Mutations in a minibinder against an Actinomycetes thioesterase

The target was a thioesterase from Actinomycetes.

Target sequence: MTTIPAYEQVASLPTVHEHVVGPEHLDENRHMNIAHYFTFGGSAIWARHQRDLAMADTYITERGLTTFTAEQHLRYLGESVEGDRLGVSVVVVDRADKVLHVAALITNHTRRELSCVMEAVTVHVDFGTRRPVPFPDDVAAVLDAAIAGDRPAWELPLSGGLGVRR

Starting binder sequence: DKVSVEFRVTSPNLFDLESLKQIAAIYEKLEAEVRSKFGPFDALEVTARPVNFDYDDDDFFDDDDDVLYVFDVTAYDRDDH

Co-folded model of the target and the binder:
């Protein structure tokens, strides 16, 4: 388990999505239910695939390719209450020929803290056969650029138990 | 304070709408179960991985097959960190 970065470090990451915690997000204890952290993280990762990683919804219909999530790690570090302002940042951490490691960091700007780290390892697959296949060269190049561009100067708070195997 | 639970997911693509709903419901159940068994907590750590599945193996996935996932949940108090 790595050290949790300072608010100023995580707040400096580009924001993919913003949310204000509303009554619809709260559990019976008036805190945001952890399921919404998953949804916010997953939605932001999806948005990065659509917008930046060349794996939009048309990837299946036009190229016959997709990704499946193999593993996840979620760490819920702080509670959020109604009115809190959340930002979701995504870091493309690493890849191998058929595998991608991505993280979503959910920052509570109202409380000035990192609230959740979500990691996923995804497998690139042929949609028809459902077998793992290498990323096409054009997608691999986009992923490599994202990995280089997303990397901060400080250490990401990753679990250490999940990642690209070589 | 640790709980392990198995769930079947009907789609391995965890970022489509139906998969997001299934997994979100799982996380609601996990939070409720941890609170019931251990009372209040300050933090959770959740790891989800497939059972009897090696994603380096070509033969596991089928379009219609469910994937069995194990969710390992650890709850922390402030002093346990």
């Amino acid at each position: 388990m790595t050290t949790i970065p300072a608010y100023e470090q995580v707040a400096s990451l580009p924001t993919v999505h913003e949310h204000v915690v509303g009554p619809e997000h709260l559990d019976e204890n008036r805190h945001m239910n952890i399921a919404h952290y998953f949804t916010f993280g997953g939605s932001a990762i999806w948005a990065r695939h659509q917008r930046d990683l060349a794996m939009a919804d048309t990837y299946i219909t036009e190229r016959g390719l997709t990704t499946f999530t193999a593993e996840q790690h979620l760490r819920y570090l702080g509670e959020s209450v109604e009115g809190d302002r959340l930002g979701v940042s995504v870091v493309v951490v690493d890849r191998a020929d058929k595998v991608l490691h991505v993280a979503a960091l959910i920052t509570n700007h109202t409380r000035r803290e990192l609230s959740c780290v979500m990691e996923a390892v995804t497998v690139h697959v042929d949609f028809g056969t459902r077998r793992p296949v290498p990323f096409p060269d054009d997608v691999a190049a986009v992923l490599d650029a994202a990995i280089a561009g997303d990397r901060p100067a400080w250490e990401l708070p990753l679990s250490g138990g999940l990642g690209v195997r070589r | 304070d640790k709980v392990s639970v198995e769930f079947r997911v009907t789609s391995p693509n965890l970022f489509d709408l139906e998969s997001l709903k299934q997994i979100a419901a799982i996380y609601e159940k996990l939070e409720a179960e941890v609170r019931s068994k251990f009372g209040p907590f300050d933090a959770l750590e959740v790891t989800a991985r497939p059972v009897n599945f090696d994603y380096d193996d070509d033969d596991f996935f089928d379009d219609d097959d469910d994937v069995l996932y194990v969710f390992d949940v650890t709850a922390y108090d402030r002093d346990d960190h």

All structures and binding outcomes here were predicted by computation, not measured.

The first candidate, p.Leu44Lys, p.Tyr55Ser and p.Tyr69Ala, greatly underperformed the starting design in silico. Binder loop residue Tyr55 had lain against target Ala70, Glu71, Val99, Val121 and Val123 and hydrogen-bonded to Arg165; serine left this largely nonpolar patch uncovered. In the binder's second strand, Lys44 kept the backbone bond to target Tyr76 but lost leucine's packing, while third-strand Ala69 lost a hydrogen bond to the target Thr69 backbone. Any of these losses could have contributed.

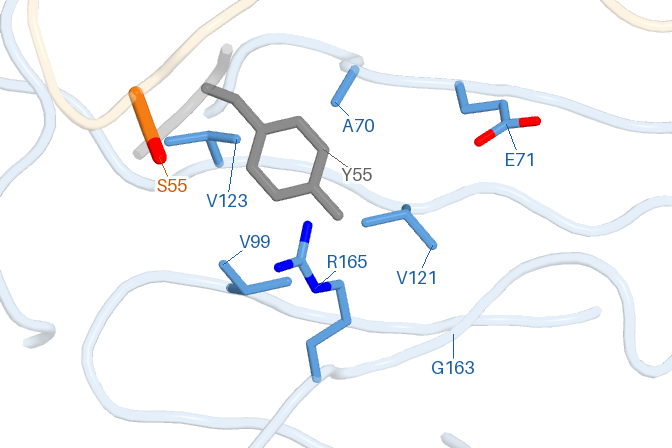
The p.Tyr55Ser site beside target Val99, Val121, Val123 and Arg165, with the old side chain gray, the new one orange and target residues blue. Only one of the repeated predictions is pictured each time, with dashes for its possible hydrogen bonds; the text follows the consensus of the predictions, so the two can differ.

Combining p.Glu28Ile, p.Ala48Leu and p.Asp63Ser roughly matched the starting design, which remained the current lead. Ile28, in the binder's first helix, met target Ala35, second-strand Leu48 rested against target Gln72, and loop Ser63 hydrogen-bonded with target Arg130. Lost hydrogen bonds to target Gln72 and His73 may have offset these gains.

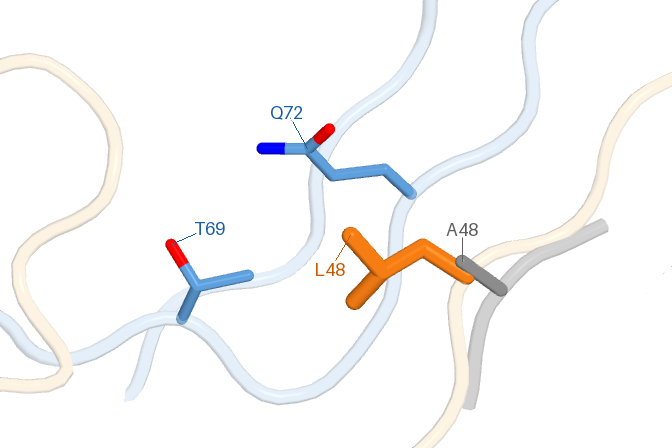
The p.Ala48Leu site with target Thr69 and Gln72.

With p.Val46Met and p.Asp59Gln, the binder underperformed the current lead in silico. Its strand residue Met46 kept the backbone bond to target Leu74 and reached Ile34, while loop position 59 had little contact to lose. Binder Tyr27 and Glu31 lost contacts with target Ala35 and Asn33, respectively, suggesting that the longer methionine crowded the neighboring helix.

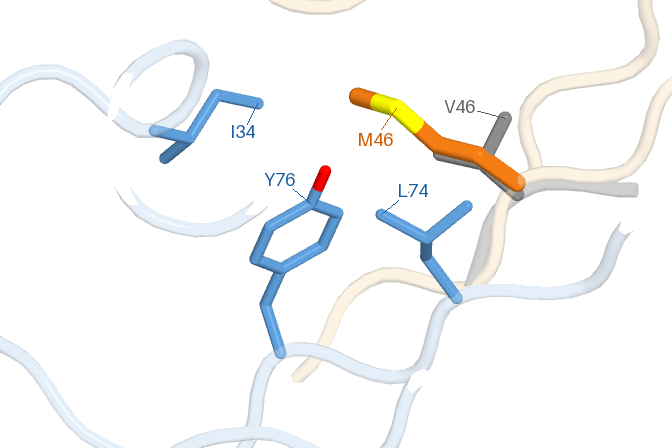
The p.Val46Met site with target Ile34, Leu74 and Tyr76.

The pair p.Pro12Ala and p.Ala43Arg performed on a par with the current lead and was not retained. Binder loop residue Ala12 preserved the backbone bond to target Thr69 and touched Phe68, and strand residue Arg43 leaned against target Leu77. These additions brought no evident benefit.

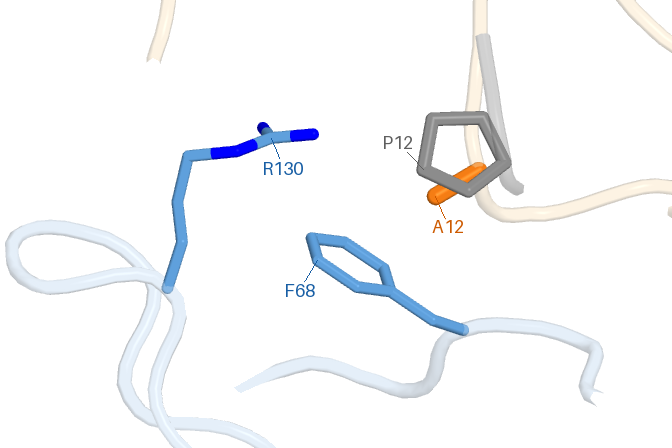
The p.Pro12Ala site with target Phe68 and Arg130.

A candidate carrying p.Arg35Asn, p.Asp42Glu and p.Leu44Val underperformed in silico. Binder positions 35 and 42 gave up only glancing contacts. Val44 still paired with target Tyr76 but no longer reached Ile34, so the shorter side chain may have covered this hydrophobic surface less well. Hydrogen bonds to target His73 and Arg165 also disappeared.

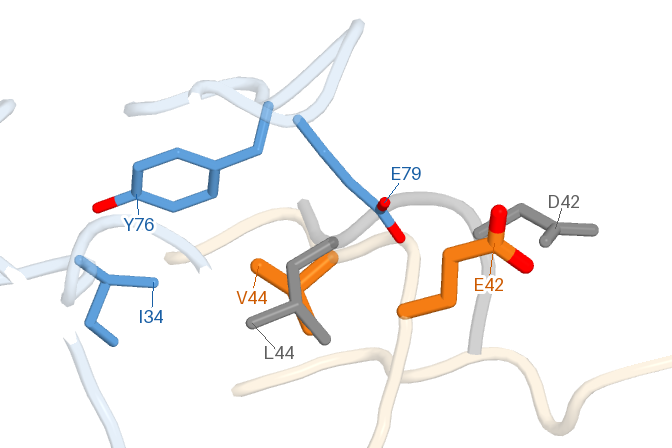
The p.Leu44Val and p.Asp42Glu sites with target Ile34, Tyr76 and Glu79.

Together, p.Tyr27Phe and p.Phe61Met underperformed the current lead in silico. The ring at binder helix position 27 stayed against target Ala35, Phe38 and Leu74, but without a hydroxyl it could not hydrogen-bond to Gln72. In the binder loop, Met61 exchanged contact with target Phe68 for Thr129. The missing bond and the missing aromatic contact were both plausible causes.

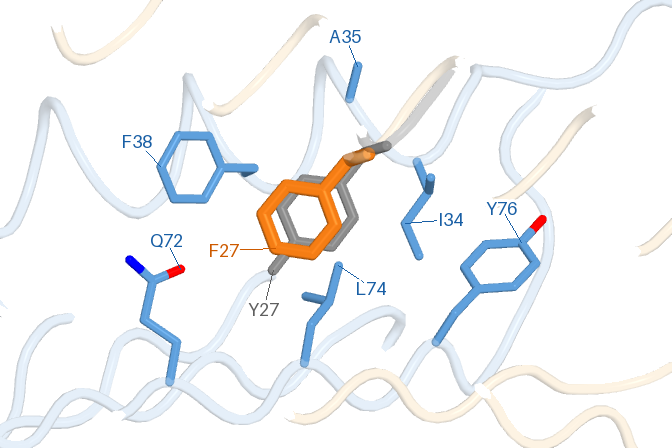
The p.Tyr27Phe site with target Ala35, Phe38, Gln72 and Leu74.

Introducing p.Val46Lys and p.Tyr55His produced a candidate that underperformed by a wide margin in silico. It could not be placed reliably on the target, so its contacts were unknown. Lysine may have brought an unpaired charge to the spot where valine had met target Tyr76, and the smaller, more polar histidine may have suited the target's valine patch poorly.

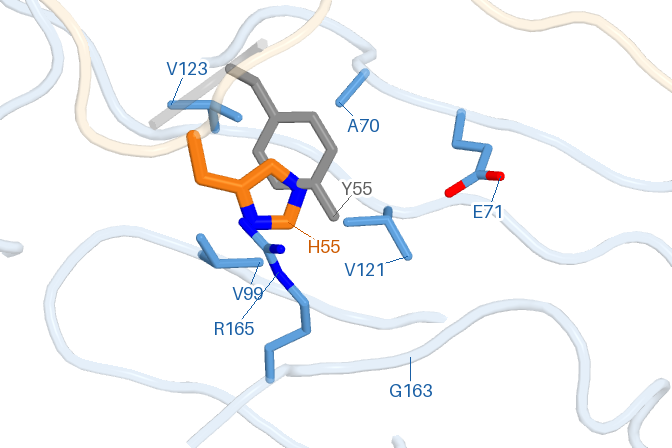
The p.Tyr55His site with target Val99, Val121, Val123 and Arg165.

The mutations p.Leu44Phe, p.Arg49Glu and p.Asp57Ile jointly underperformed in silico. Binder Phe44 preserved leucine's contacts, and loop position 57 only grazed target Pro132 before and after. In the binder's second strand, however, Arg49 had rested against target Glu71, and glutamate placed a negative charge beside that acid. Repulsion was a reasonable explanation, although it was not isolated.

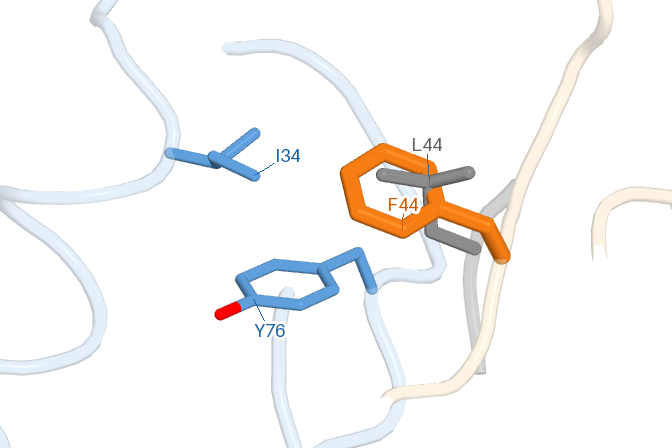
The p.Leu44Phe site with target Ile34 and Tyr76.

Next, p.Leu14Met, p.Ala48Ser and p.Tyr69Asp underperformed the current lead in silico. Binder loop position 14 moved from target Thr69 to Trp46 and Phe68, and backbone pairing with Thr69 passed from binder Pro12 to Asn13. Ser48 kept its backbone bond to target Gln72, whereas Asp69 lost tyrosine's bond to target Thr69. Other hydrogen bonds to target Gln72 and His73 were lost too, leaving no single clear cause.

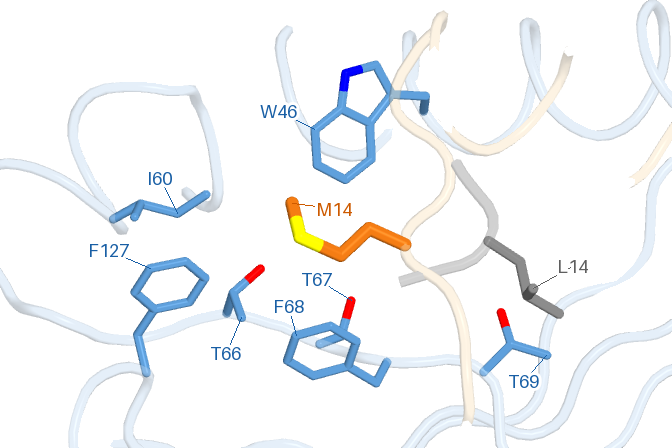
The p.Leu14Met site with target Trp46, Phe68 and Thr69.

The candidate with p.Asn13Pro, p.Ala48Gly and p.Phe53Tyr outperformed the starting design in silico and became the current lead. Binder Asn13 had touched target Phe68; Pro13 instead took over the backbone bond to target Thr69, and binder Leu14 settled against target Phe68 and Phe127. Proline restricts the backbone and may have steadied this loop. Gly48 retained its pairing with target Gln72 and loop Tyr53 merely brushed target Pro132, but no mutation could be credited separately.

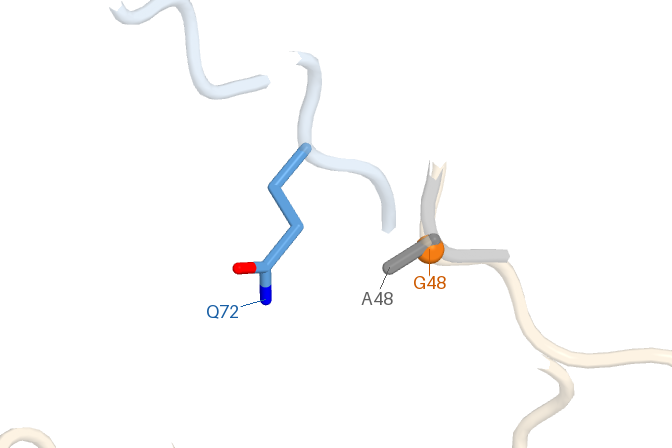
The p.Ala48Gly site with target Gln72.

On this background, p.Phe15Arg, p.Tyr55Asp and p.Asp58Leu came out about level with the current lead and were not kept. Binder loop position 15 left target Ile45 and Trp46 for Phe68 and Phe127. Asp55 abandoned the valine patch and formed a salt bridge with target Arg165, while Leu58 traded a salt bridge with target Lys98 for contact with Val99, Val123 and Pro132. Leucine may thus have replaced some of the nonpolar cover that tyrosine had supplied.

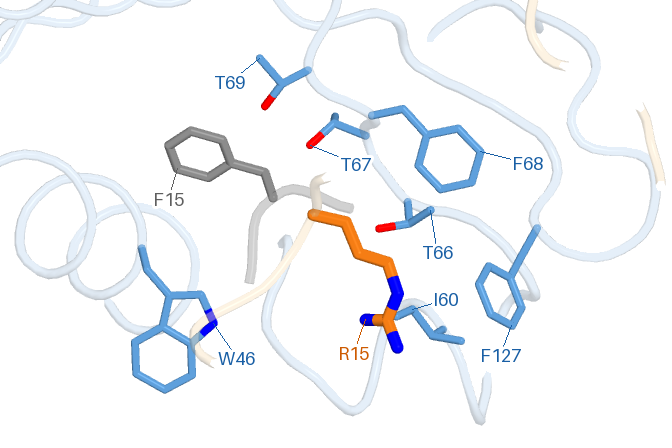
The p.Phe15Arg site with target Trp46, Phe68 and Phe127.

Applying p.Asp58Glu and p.Tyr69Lys made no appreciable difference, and the current lead stood. The longer acid at binder position 58 switched its salt bridge from target Lys98 to Arg131, preserving a charge pair. Lys69 lost the hydrogen bond to the target Thr69 backbone, which suggested that this bond was dispensable here.

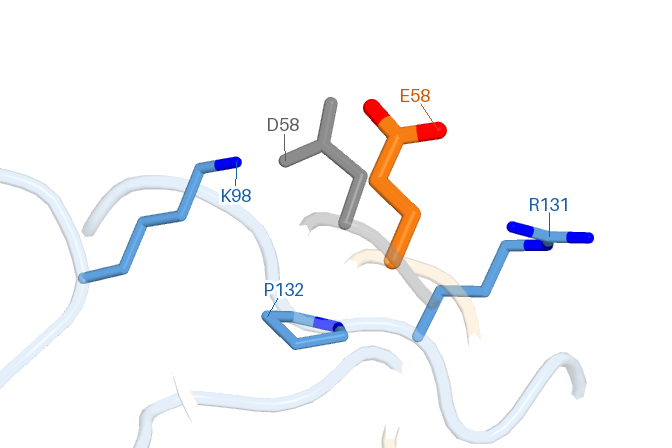
The p.Asp58Glu site with target Lys98, Arg131 and Pro132.

With p.Gly48Arg and p.Asp56Gln, the binder outperformed the current lead in silico, and both mutations were carried forward. Arg48 kept the backbone pairing with target Gln72 and added what glycine could not: side-chain packing against target Thr69 and Gln72 and a further hydrogen bond to Gln72, which lost its bond to binder Tyr27. Loop Gln56 touched target Arg165 without the former salt bridge. Arginine's reach was the likelier source of the gain, though it was not tested alone.

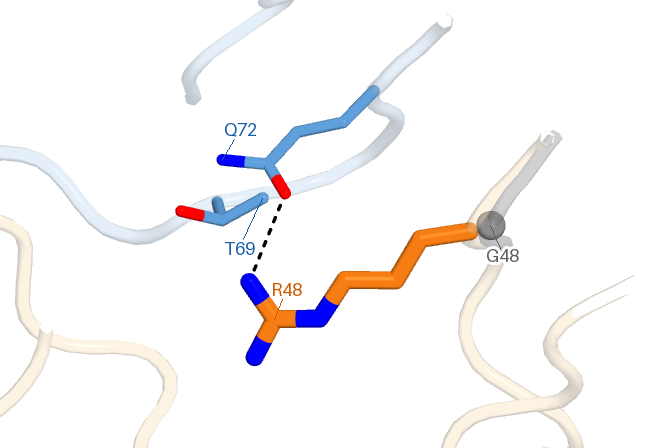
The p.Gly48Arg site with target Thr69 and Gln72.

The first-helix mutations p.Leu20Glu and p.Lys21Ala severely underperformed the new lead in silico. Binder Leu20 had covered target Phe38, Gly42 and Ser43, whereas glutamate scarcely reached Phe38, and binder Pro13 lost its hold on target Phe68 and Thr69. Position 21 had no lasting target contact in either form, so a charge on this mostly nonpolar surface was the more probable cause.

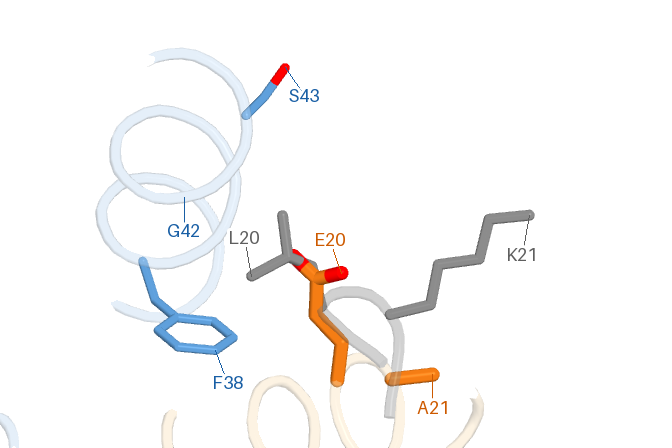
The p.Leu20Glu and p.Lys21Ala sites with target Phe38, Gly42 and Ser43.

Pairing p.Leu20Gln with p.Phe60Pro gave a candidate that underperformed in silico. Binder Gln20 retained target Phe38 but not Gly42 or Ser43. Loop Pro60 met target Arg131, which phenylalanine had only skimmed, and binder Pro13 again lost its contacts. The smaller penalty than with glutamate was consistent with a neutral amide being less disruptive, although the accompanying mutations differed.

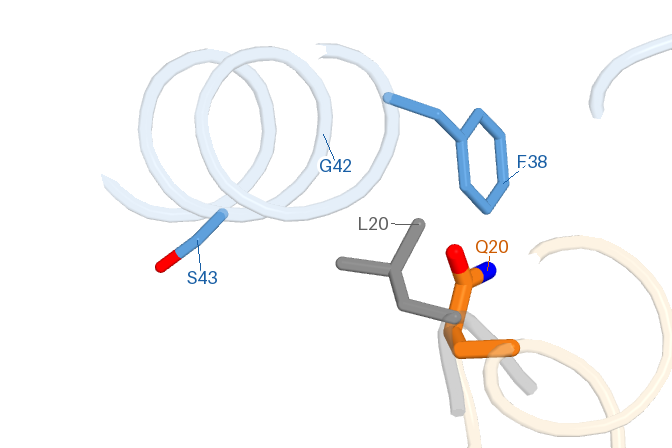
The p.Leu20Gln site with target Phe38, Gly42 and Ser43.

The combination of p.Tyr27Pro, p.Phe60Thr and p.Tyr69Glu greatly underperformed the current lead in silico. Binder Tyr27 had spanned target Ile34, Ala35, Phe38 and Leu74; proline reached only Phe38. Lacking a backbone amide hydrogen, it may also have distorted the helix, as binder Leu20 lost target Phe38. Thr60 made no persistent contact, and Glu69 lost the bond to target Thr69.

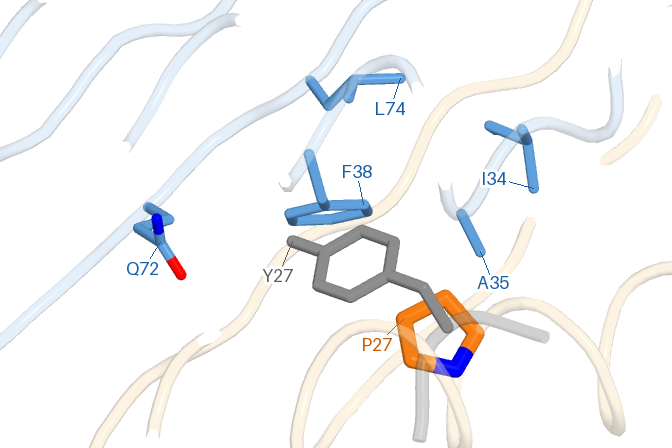
The p.Tyr27Pro site with target Ile34, Ala35, Phe38 and Leu74.

Carrying p.Ala43Phe and p.Tyr69Leu, the next candidate underperformed in silico. Binder Phe43 gained contact with target Leu77, but Leu69 could not supply tyrosine's hydrogen bond to target Thr69. Because losing that bond had been tolerated with lysine, other shifts may have mattered, including the approach of binder Asp42 to the like-charged target Glu79.

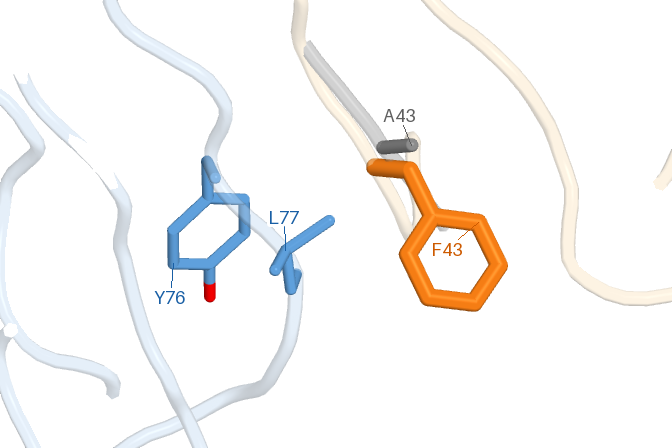
The p.Ala43Phe site with target Tyr76 and Leu77.

The set p.Phe15Asn, p.Glu31Tyr and p.Pro50Gly underperformed the current lead in silico. Binder Asn15 hydrogen-bonded to target Thr69 but vacated Gly42, Ile45 and Trp46. Helix residue Tyr31 replaced a like-charge approach to target Asp27 with a hydrogen bond, yet lost glutamate's bonds to target Asn33 and Ile34. Strand residue Gly50 swapped packing against target Ala70 for a backbone bond. The new polar contacts apparently did not repay the losses.

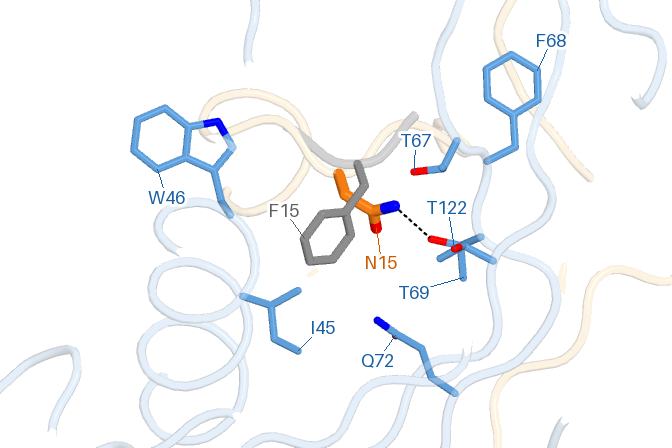
The p.Phe15Asn site with target Ile45, Trp46 and Thr69.

The best design was therefore the candidate that introduced Arg48 and Gln56. It differed from the start by p.Asn13Pro, p.Ala48Arg, p.Phe53Tyr and p.Asp56Gln, far outperformed it in silico, and had a confidently predicted interface.

Final binder sequence: DKVSVEFRVTSPPLFDLESLKQIAAIYEKLEAEVRSKFGPFDALEVTRRPVNYDYQDDDFFDDDDDVLYVFDVTAYDRDDH

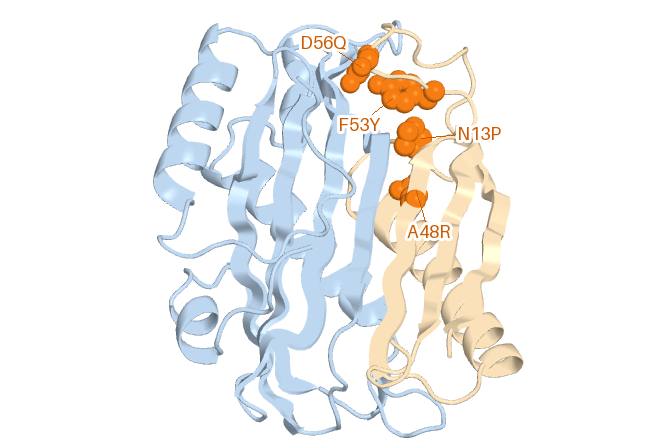
The final complex, with the target pale blue, the binder pale orange and side chains that differ from the start as orange spheres.

Overall, the predictions favored a binder strand whose positions 44, 46 and 48 paired with the backbone of target Tyr76, Leu74 and Gln72. Its preferred side chains were leucine at 44, compact valine at 46, a long hydrogen-bonding arginine at 48, and arginine at 49 beside target Glu71. On the binder helix, they favored nonpolar Leu20 and aromatic Tyr27 around target Phe38, with Glu31 bonding to target Asn33 and Ile34. In the loops, they favored Pro13 at target Thr69, Phe15 near target Trp46, and Tyr55 over the target's valine patch, although the last two were replaceable in a candidate where Leu58 reached that patch.

The predictions disfavored candidates with polar residues at binder position 20, proline at 27, lysine at 44 or 46, an acid at 49, or an uncovered valine patch, and extra contact with target Leu77 brought no evident gain. Because every candidate combined mutations, these position-level preferences remained inferences.